The target is a NIPSNAP domain-containing protein, or possibly one domain of it.

Target sequence: MITCVVDYVIDPAKLPDFERFAAAWMRLVQREGGIHHGYFLPAEGASDEARALFSFESLAAYERYRTLFGVDPDFIEADKIRDESGCVVRYRRTFMRPLLPDDEEG

The site combines an exposed strand, V89 to F95, with neighbouring helices that carry L59, E63, R66, D79, R82 and D83. It is rich in arginine, with nonpolar surface at L59, F69, Y91 and F95 mixed among the charges.

The starting design is an 84-residue minibinder: GKSLREIVAEYAPRFQVAIDANDNQAVAKLHDEFDSEVRRALGDDLKEIQLTEDFDAHGKATSGIRVVVVRSTGERVVLDVRKQ

Predicted structure:
């Protein structure tokens, strides 16, 4: 299993738009067989930083999911939230190996 | 078998071609192959492999990729391929 960690720089004035963007993307990841661990929004500290974590069974599974970007209507609609609002300034994507609690999944 | 340095030298130009072409699937395939080669070469000496990519406000990759191999000793070997 591989975890995608996304570090966002956001426009704090557009946090409600970012929340709508995040909600859409959590559904898309789950639709495509991924496990979304959540979006983490500003609370204490920097007002312009957010983070998302989600996992796929492999990088190959992630890249199959990536083939929908710019093609699938629901992915296009989710991207419109970001592109039209300007809620995301930039972001960094890092693939990491998860080390999770000892609970069994599924 | 190949050393980690030899594996990095072999893969860097292949990553460069894929990055310059904006070919995300080729990058993912190269990453999987590189990961497998490094795990085979290092075995228990491998602590982790990380791939990082930066994006602009519209989801366009801006700086290329950075792959970091961390050995069990803490030594870090970096494959850093900048997009032109």

The binder's first strand pairs with the target strand, its second helix rests against target L59 and E63, and the loop after the strand reaches target R82 and D83. All structures here are computed rather than measured, as is every judgement of whether an edit helps, harms or preserves binding. Each mutant is built on the best design so far, called the baseline, and compared with it.

## Mutant 1: D56→L

Given D56→L, the model expects greatly diminished binding. Binder D56 sits in the loop just past the first strand and only grazes target V89, R90 and Y91. With leucine there, the binder cannot be placed reliably. Such light contacts do not explain the loss, though aspartate may help shape the turn.

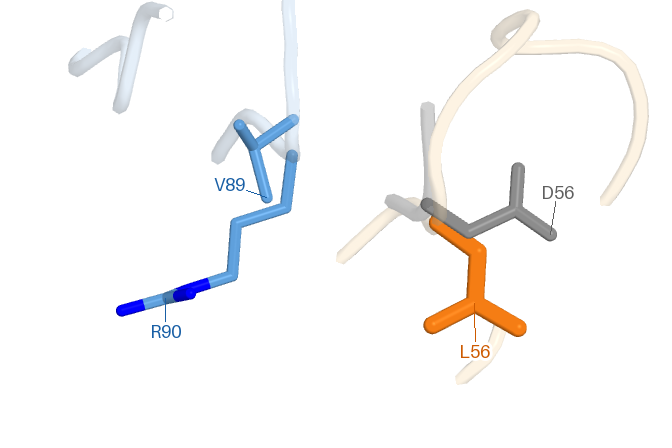
D56→L beside target V89 and R90, with the old side chain gray, the new one orange and target residues blue. The close-ups each come from a single predicted structure, whose polar contacts are dashed; a bond that most other predictions lack is treated as absent in the text.

## Mutant 2: I49→F

Predicted affinity for the I49→F variant goes down. Binder I49, in the first strand, has only marginal contact with target F95, and the mutant's position on the target is uncertain. The larger ring may disturb the binder's own packing.

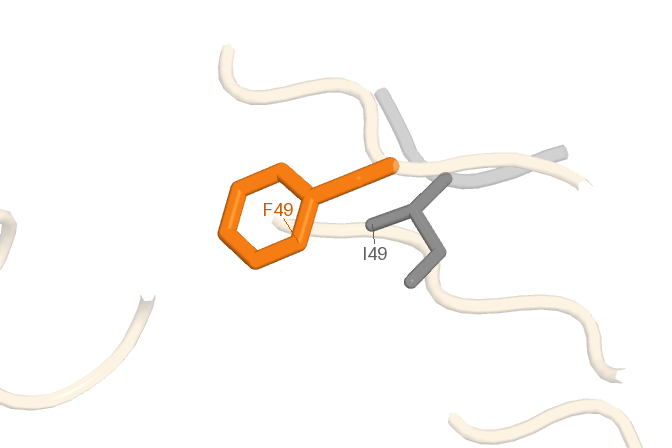
I49→F, with no target residue near enough to draw.

## Mutant 3: D32→N/L51→V/K60→N

D32→N/L51→V/K60→N likely makes a tighter binder than the baseline. In the helix, N32 keeps the packing against target L59 and adds a hydrogen bond to target E63, which the old aspartate may have repelled. In the strand, V51 still lies against target F95 but loses leucine's backbone hydrogen bond to it. In the loop, K60 has no lasting partner, whereas N60 meets target F69 and hydrogen-bonds to D79, R82 and Y91.

Elsewhere, binder Q25 and K29 engage target T67 and E63 respectively, while some hydrogen bonds to target T94 and R82 disappear. No edit can be credited alone, and all three are carried forward.

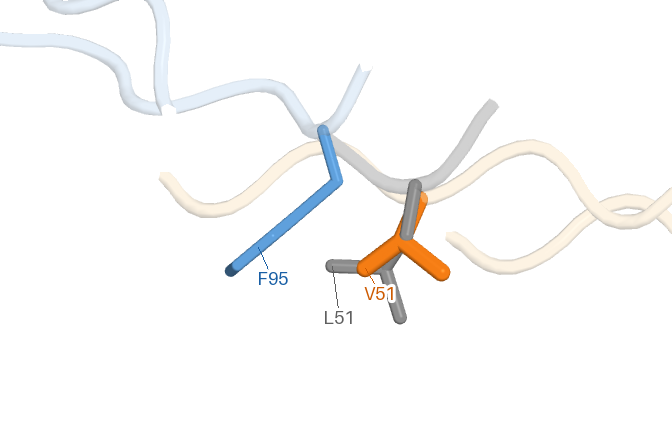
L51→V beside target F95.

## Mutant 4: N24→E/A28→L/G59→R

For binding to the target, N24→E/A28→L/G59→R is predicted to be highly detrimental. In the baseline helix, N24 hydrogen-bonds to target R66 and A28 fits against target E63 and R66. In the loop, G59 skims target R82, D83 and Y91. The mutant yields no trustworthy complex. Crowding where the small residues sit is plausible, but the edits cannot be separated.

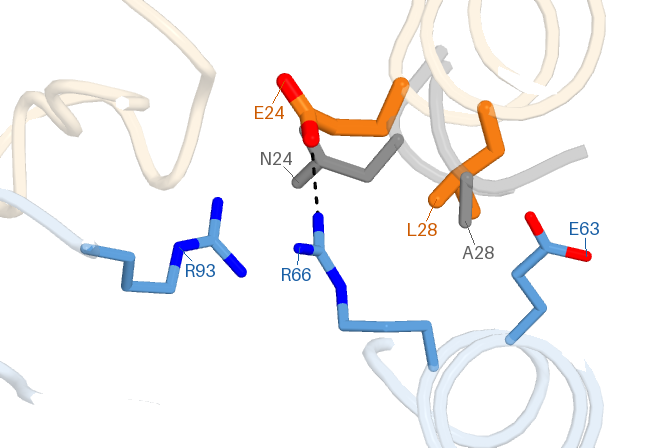
A28→L and N24→E near target E63, R66 and R93.

## Mutant 5: N24→Y/K29→Y/D35→W

Owing to N24→Y/K29→Y/D35→W, the modelled complex weakens sharply. The original helix residues touch target R66, E63 and L59 respectively. With aromatics in all three places, the model cannot settle on a binding mode, perhaps because this closely fitted, largely polar face cannot take so much bulk.

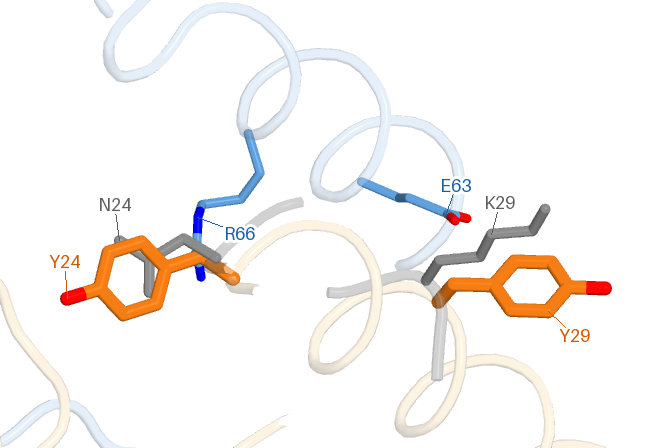
N24→Y and K29→Y near target E63 and R66.

## Mutant 6: D54→I

If D54→I is introduced, binding is expected to weaken greatly. Binder D54 forms a salt bridge from the strand to target R92, while isoleucine merely brushes target Y91 and R92. Isoleucine generally suits strands, and binder E53 gains contact with target F95, but apparently neither makes up for the charge pair.

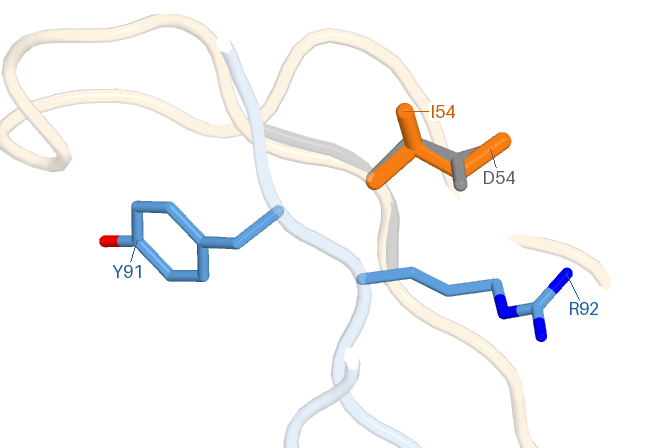
D54→I beside target Y91 and R92.

## Mutant 7: T62→P

Given T62→P, the model expects improved binding. Threonine and proline both make only glancing contact with target R66 from this loop position, and the gains appear elsewhere. Binder N24 hydrogen-bonds to the backbone of target R66, binder H58 settles against target D83, and the backbone of binder G59 bonds to target R82. Proline may stiffen the loop in a useful shape. The edit joins the baseline.

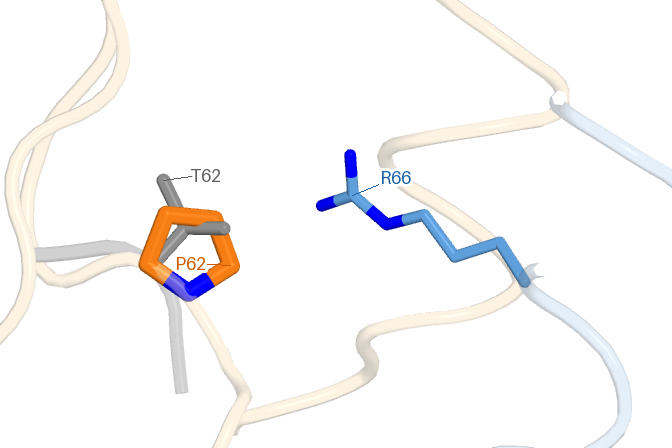
T62→P near target R66.

## Mutant 8: G59→N

Predicted affinity for the G59→N variant falls steeply. The backbone of binder G59 hydrogen-bonds to target R82, D83 and Y91, but asparagine holds no stable contact. Binder N24 also lets go of target R66, although binder A57 and N60 pick up contacts. The loop probably depends on glycine's small size or its unusual backbone angles.

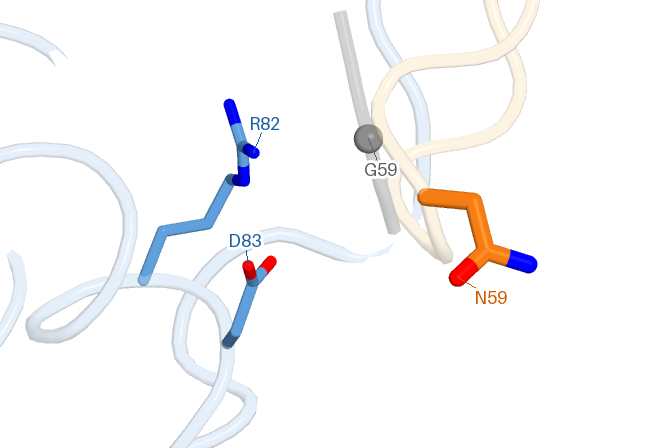
G59→N near target R82 and D83.

## Mutant 9: D56→I

D56→I likely makes a much looser binder. The aspartate's faint contacts with target V89, R90 and Y91 vanish. The binder helix changes its contacts too: N24 loses packing against target R66, and K29 and N32 give up target E63 as H31 takes it. Leucine and isoleucine both fare badly here, which suggests that aspartate supports the loop's shape.

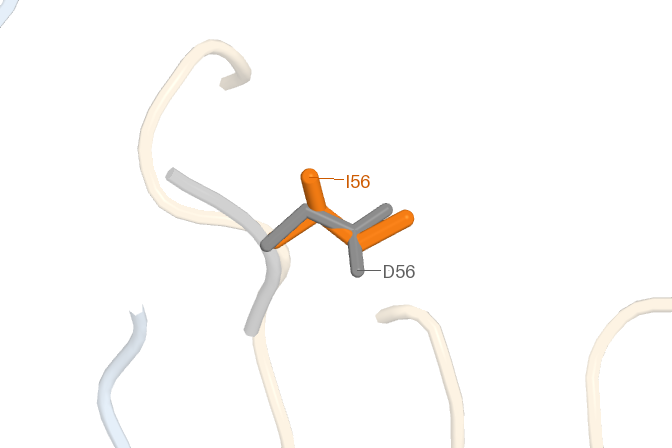
D56→I, with no target residue close enough to show.

## Mutant 10: F55→L

For binding to the target, F55→L is computed to be beneficial. Both residues pair with the backbone of target Y91 and lie against target Y91 and R93, so this strand position's own contacts do not explain the gain. Binder N60 adds a backbone hydrogen bond to target R93, hinting that a smaller side chain lets the loop seat better. The edit is carried forward.

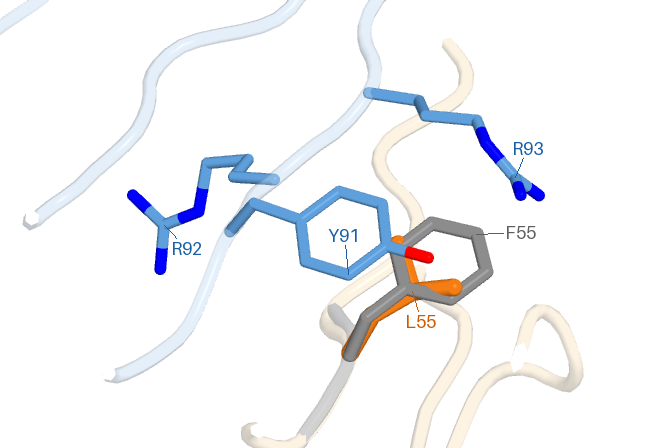
F55→L beside target Y91, R92 and R93.

## Mutant 11: K29→R/V51→W/N60→V

Owing to K29→R/V51→W/N60→V, the predicted complex weakens. Binder R29 loses lysine's contact with target E63, while W51 stays on target F95 as valine does. Binder V60 keeps target F69 but none of asparagine's hydrogen bonds. In the helix, N24 loses a hydrogen bond to target R66, N32 leaves target L59 and E63, and H31 gains that glutamate. The lost loop bonds are a plausible cause, though not an isolated one.

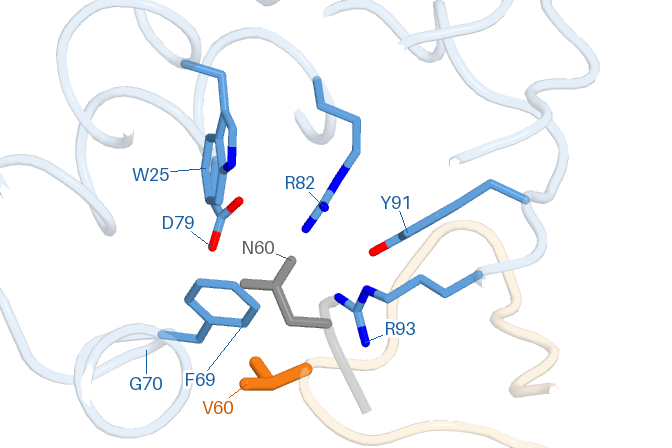
N60→V among target W25, F69, G70, D79, R82, Y91 and R93.

## Mutant 12: A28→R

If A28→R is introduced, binding is predicted to weaken severely. Binder A28 lies where the helix presses against target E63 and R66, and the arginine variant has no dependable placement. A long cationic side chain may be too large for the space and may also repel target R66.

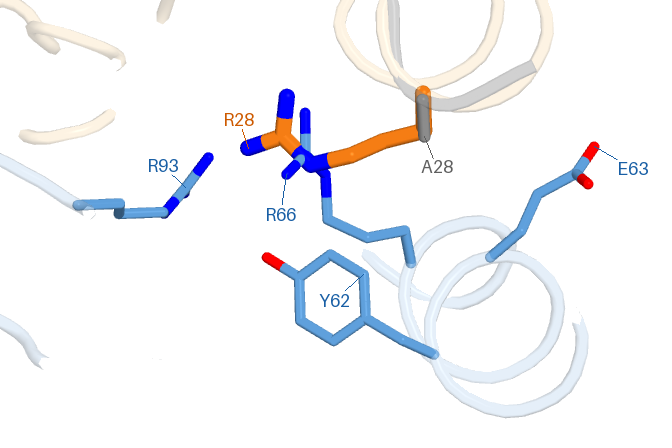
A28→R laid onto the baseline pose, near target Y62, E63, R66 and R93.

## Mutant 13: A28→V

Given A28→V, the model expects essentially unaltered binding. Valine retains alanine's contacts with target E63 and R66 and also reaches target Y62, but binder N60 loses hydrogen bonds to target R82 and Y91. A little extra bulk seems tolerable, and the baseline keeps alanine.

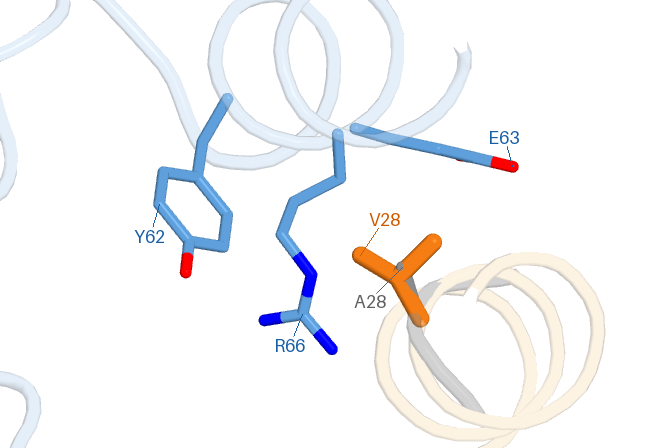
A28→V beside target Y62, E63 and R66.

## Mutant 14: E53→S

Predicted affinity for the E53→S variant drops a long way. From the middle of the strand, binder E53 forms salt bridges with target R66 and R93, pairs with the R93 backbone and touches F95. With serine, no convincing complex emerges. Short and neutral, it presumably cannot bridge the arginines.

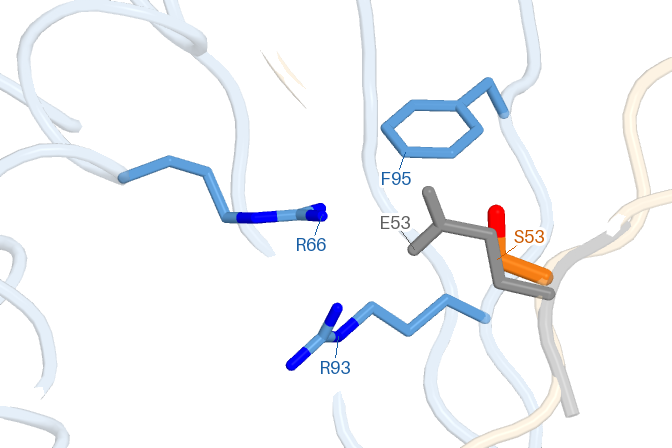
E53→S laid onto the baseline pose, near target R66, R93 and F95.

## Mutant 15: L55→V

L55→V likely makes the binder neither tighter nor looser. Valine preserves the backbone pairing and packing with target Y91 but no longer reaches target R93, so that contact appears dispensable. Leucine stays in the baseline.

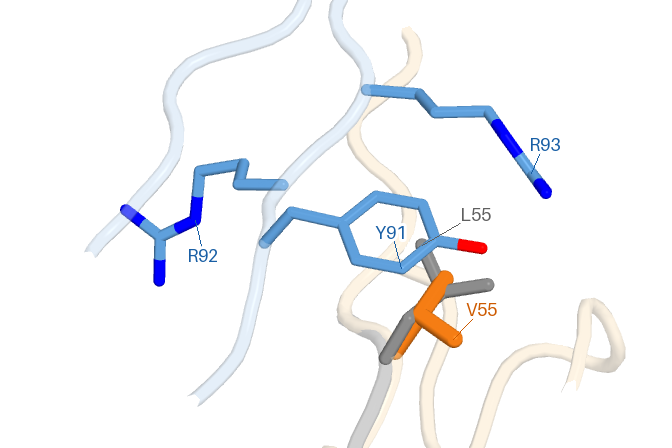
L55→V beside target Y91, R92 and R93.

## Mutant 16: N24→S/A28→N/N60→D

For modelled binding, N24→S/A28→N/N60→D is strongly detrimental. In the baseline, N24 holds target R66 and F69, A28 meets target E63 and R66, and N60's hydrogen-bond partners include target D79. The mutant cannot be positioned with confidence. Aspartate could repel target D79, serine may be too short and asparagine too bulky, but their shares are unknown.

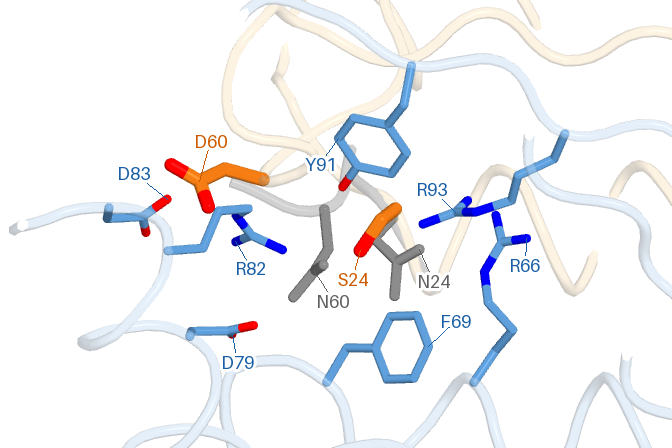
N60→D and N24→S laid onto the baseline pose, near target R66, F69, D79, R82 and Y91.

## Mutant 17: V27→I/L55→F/N60→K

Owing to V27→I/L55→F/N60→K, the computed complex becomes much weaker. In the helix, I27 rests on target R66, which valine only grazes, and in the strand F55 has the same partners as leucine. Binder K60 trades asparagine's hydrogen bonds for salt bridges with target D79 and D83, but brings its positive charge close to target R82. The helix also loses contacts with target F69 and E63. Repulsion may contribute, as may undoing the favourable F55→L.

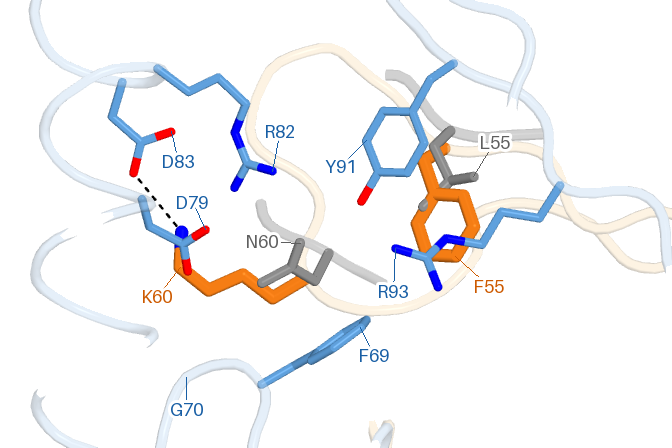
N60→K and L55→F among target F69, D79, R82, D83, Y91 and R93.

## Mutant 18: A57→K

If A57→K is introduced, binding is expected to weaken. Binder A57, in the loop, sits against target V89 and pairs with its backbone, whereas lysine keeps no persistent contact. Its length, or its charge near target R90, may pull this end of the pairing apart. Alanine stays.

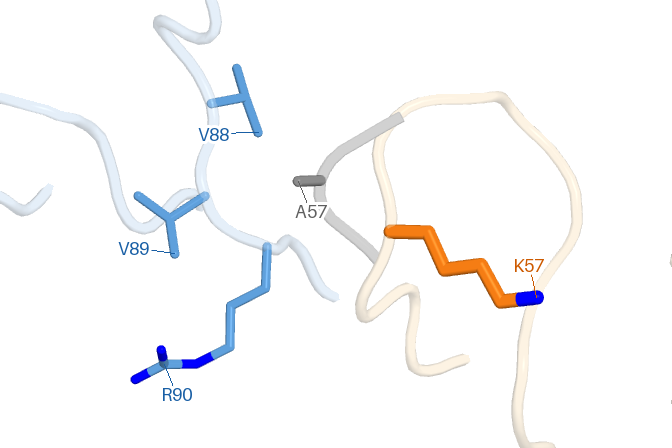
A57→K near target V88, V89 and R90.

## What the target wants

The best design is mutant 10, which carries D32→N/L51→V/F55→L/K60→N/T62→P. It is predicted to bind far better than the starting design, and its interface is modelled with confidence.

Final sequence: GKSLREIVAEYAPRFQVAIDANDNQAVAKLHNEFDSEVRRALGDDLKEIQVTEDLDAHGNAPSGIRVVVVRSTGERVVLDVRKQ

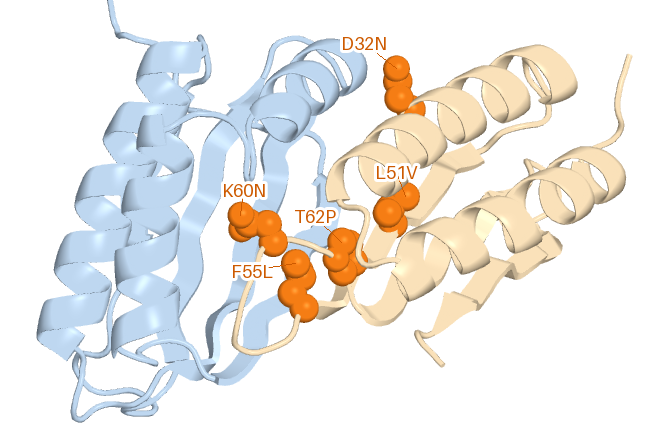
The whole final complex, with the target pale blue, the binder pale orange and side chains that differ from the start as orange spheres.

The predictions favour a binder strand that pairs with the target's backbone and offers acids to its arginines: E53 for target R66 and R93, and D54 for target R92. Against target Y91, binder position 55 prefers leucine to phenylalanine, with valine about as good as leucine.

In the binder loop, they favour D56, A57, G59 and P62, although D56 and P62 hardly touch the target and probably act through shape. Neutral, polar N60 appears to suit the mixed charges of target D79 and R82, though this position only ever changes alongside others. On the binder helix, position 28 does best with a small side chain such as alanine or valine. N24 and N32 supply hydrogen bonds to target R66 and E63, but neither is tested alone.

The predictions argue against removing the binder's strand acids, putting leucine or isoleucine at 56, enlarging G59, placing long cationic residues at 28 or 57, and loading the helix face with aromatics.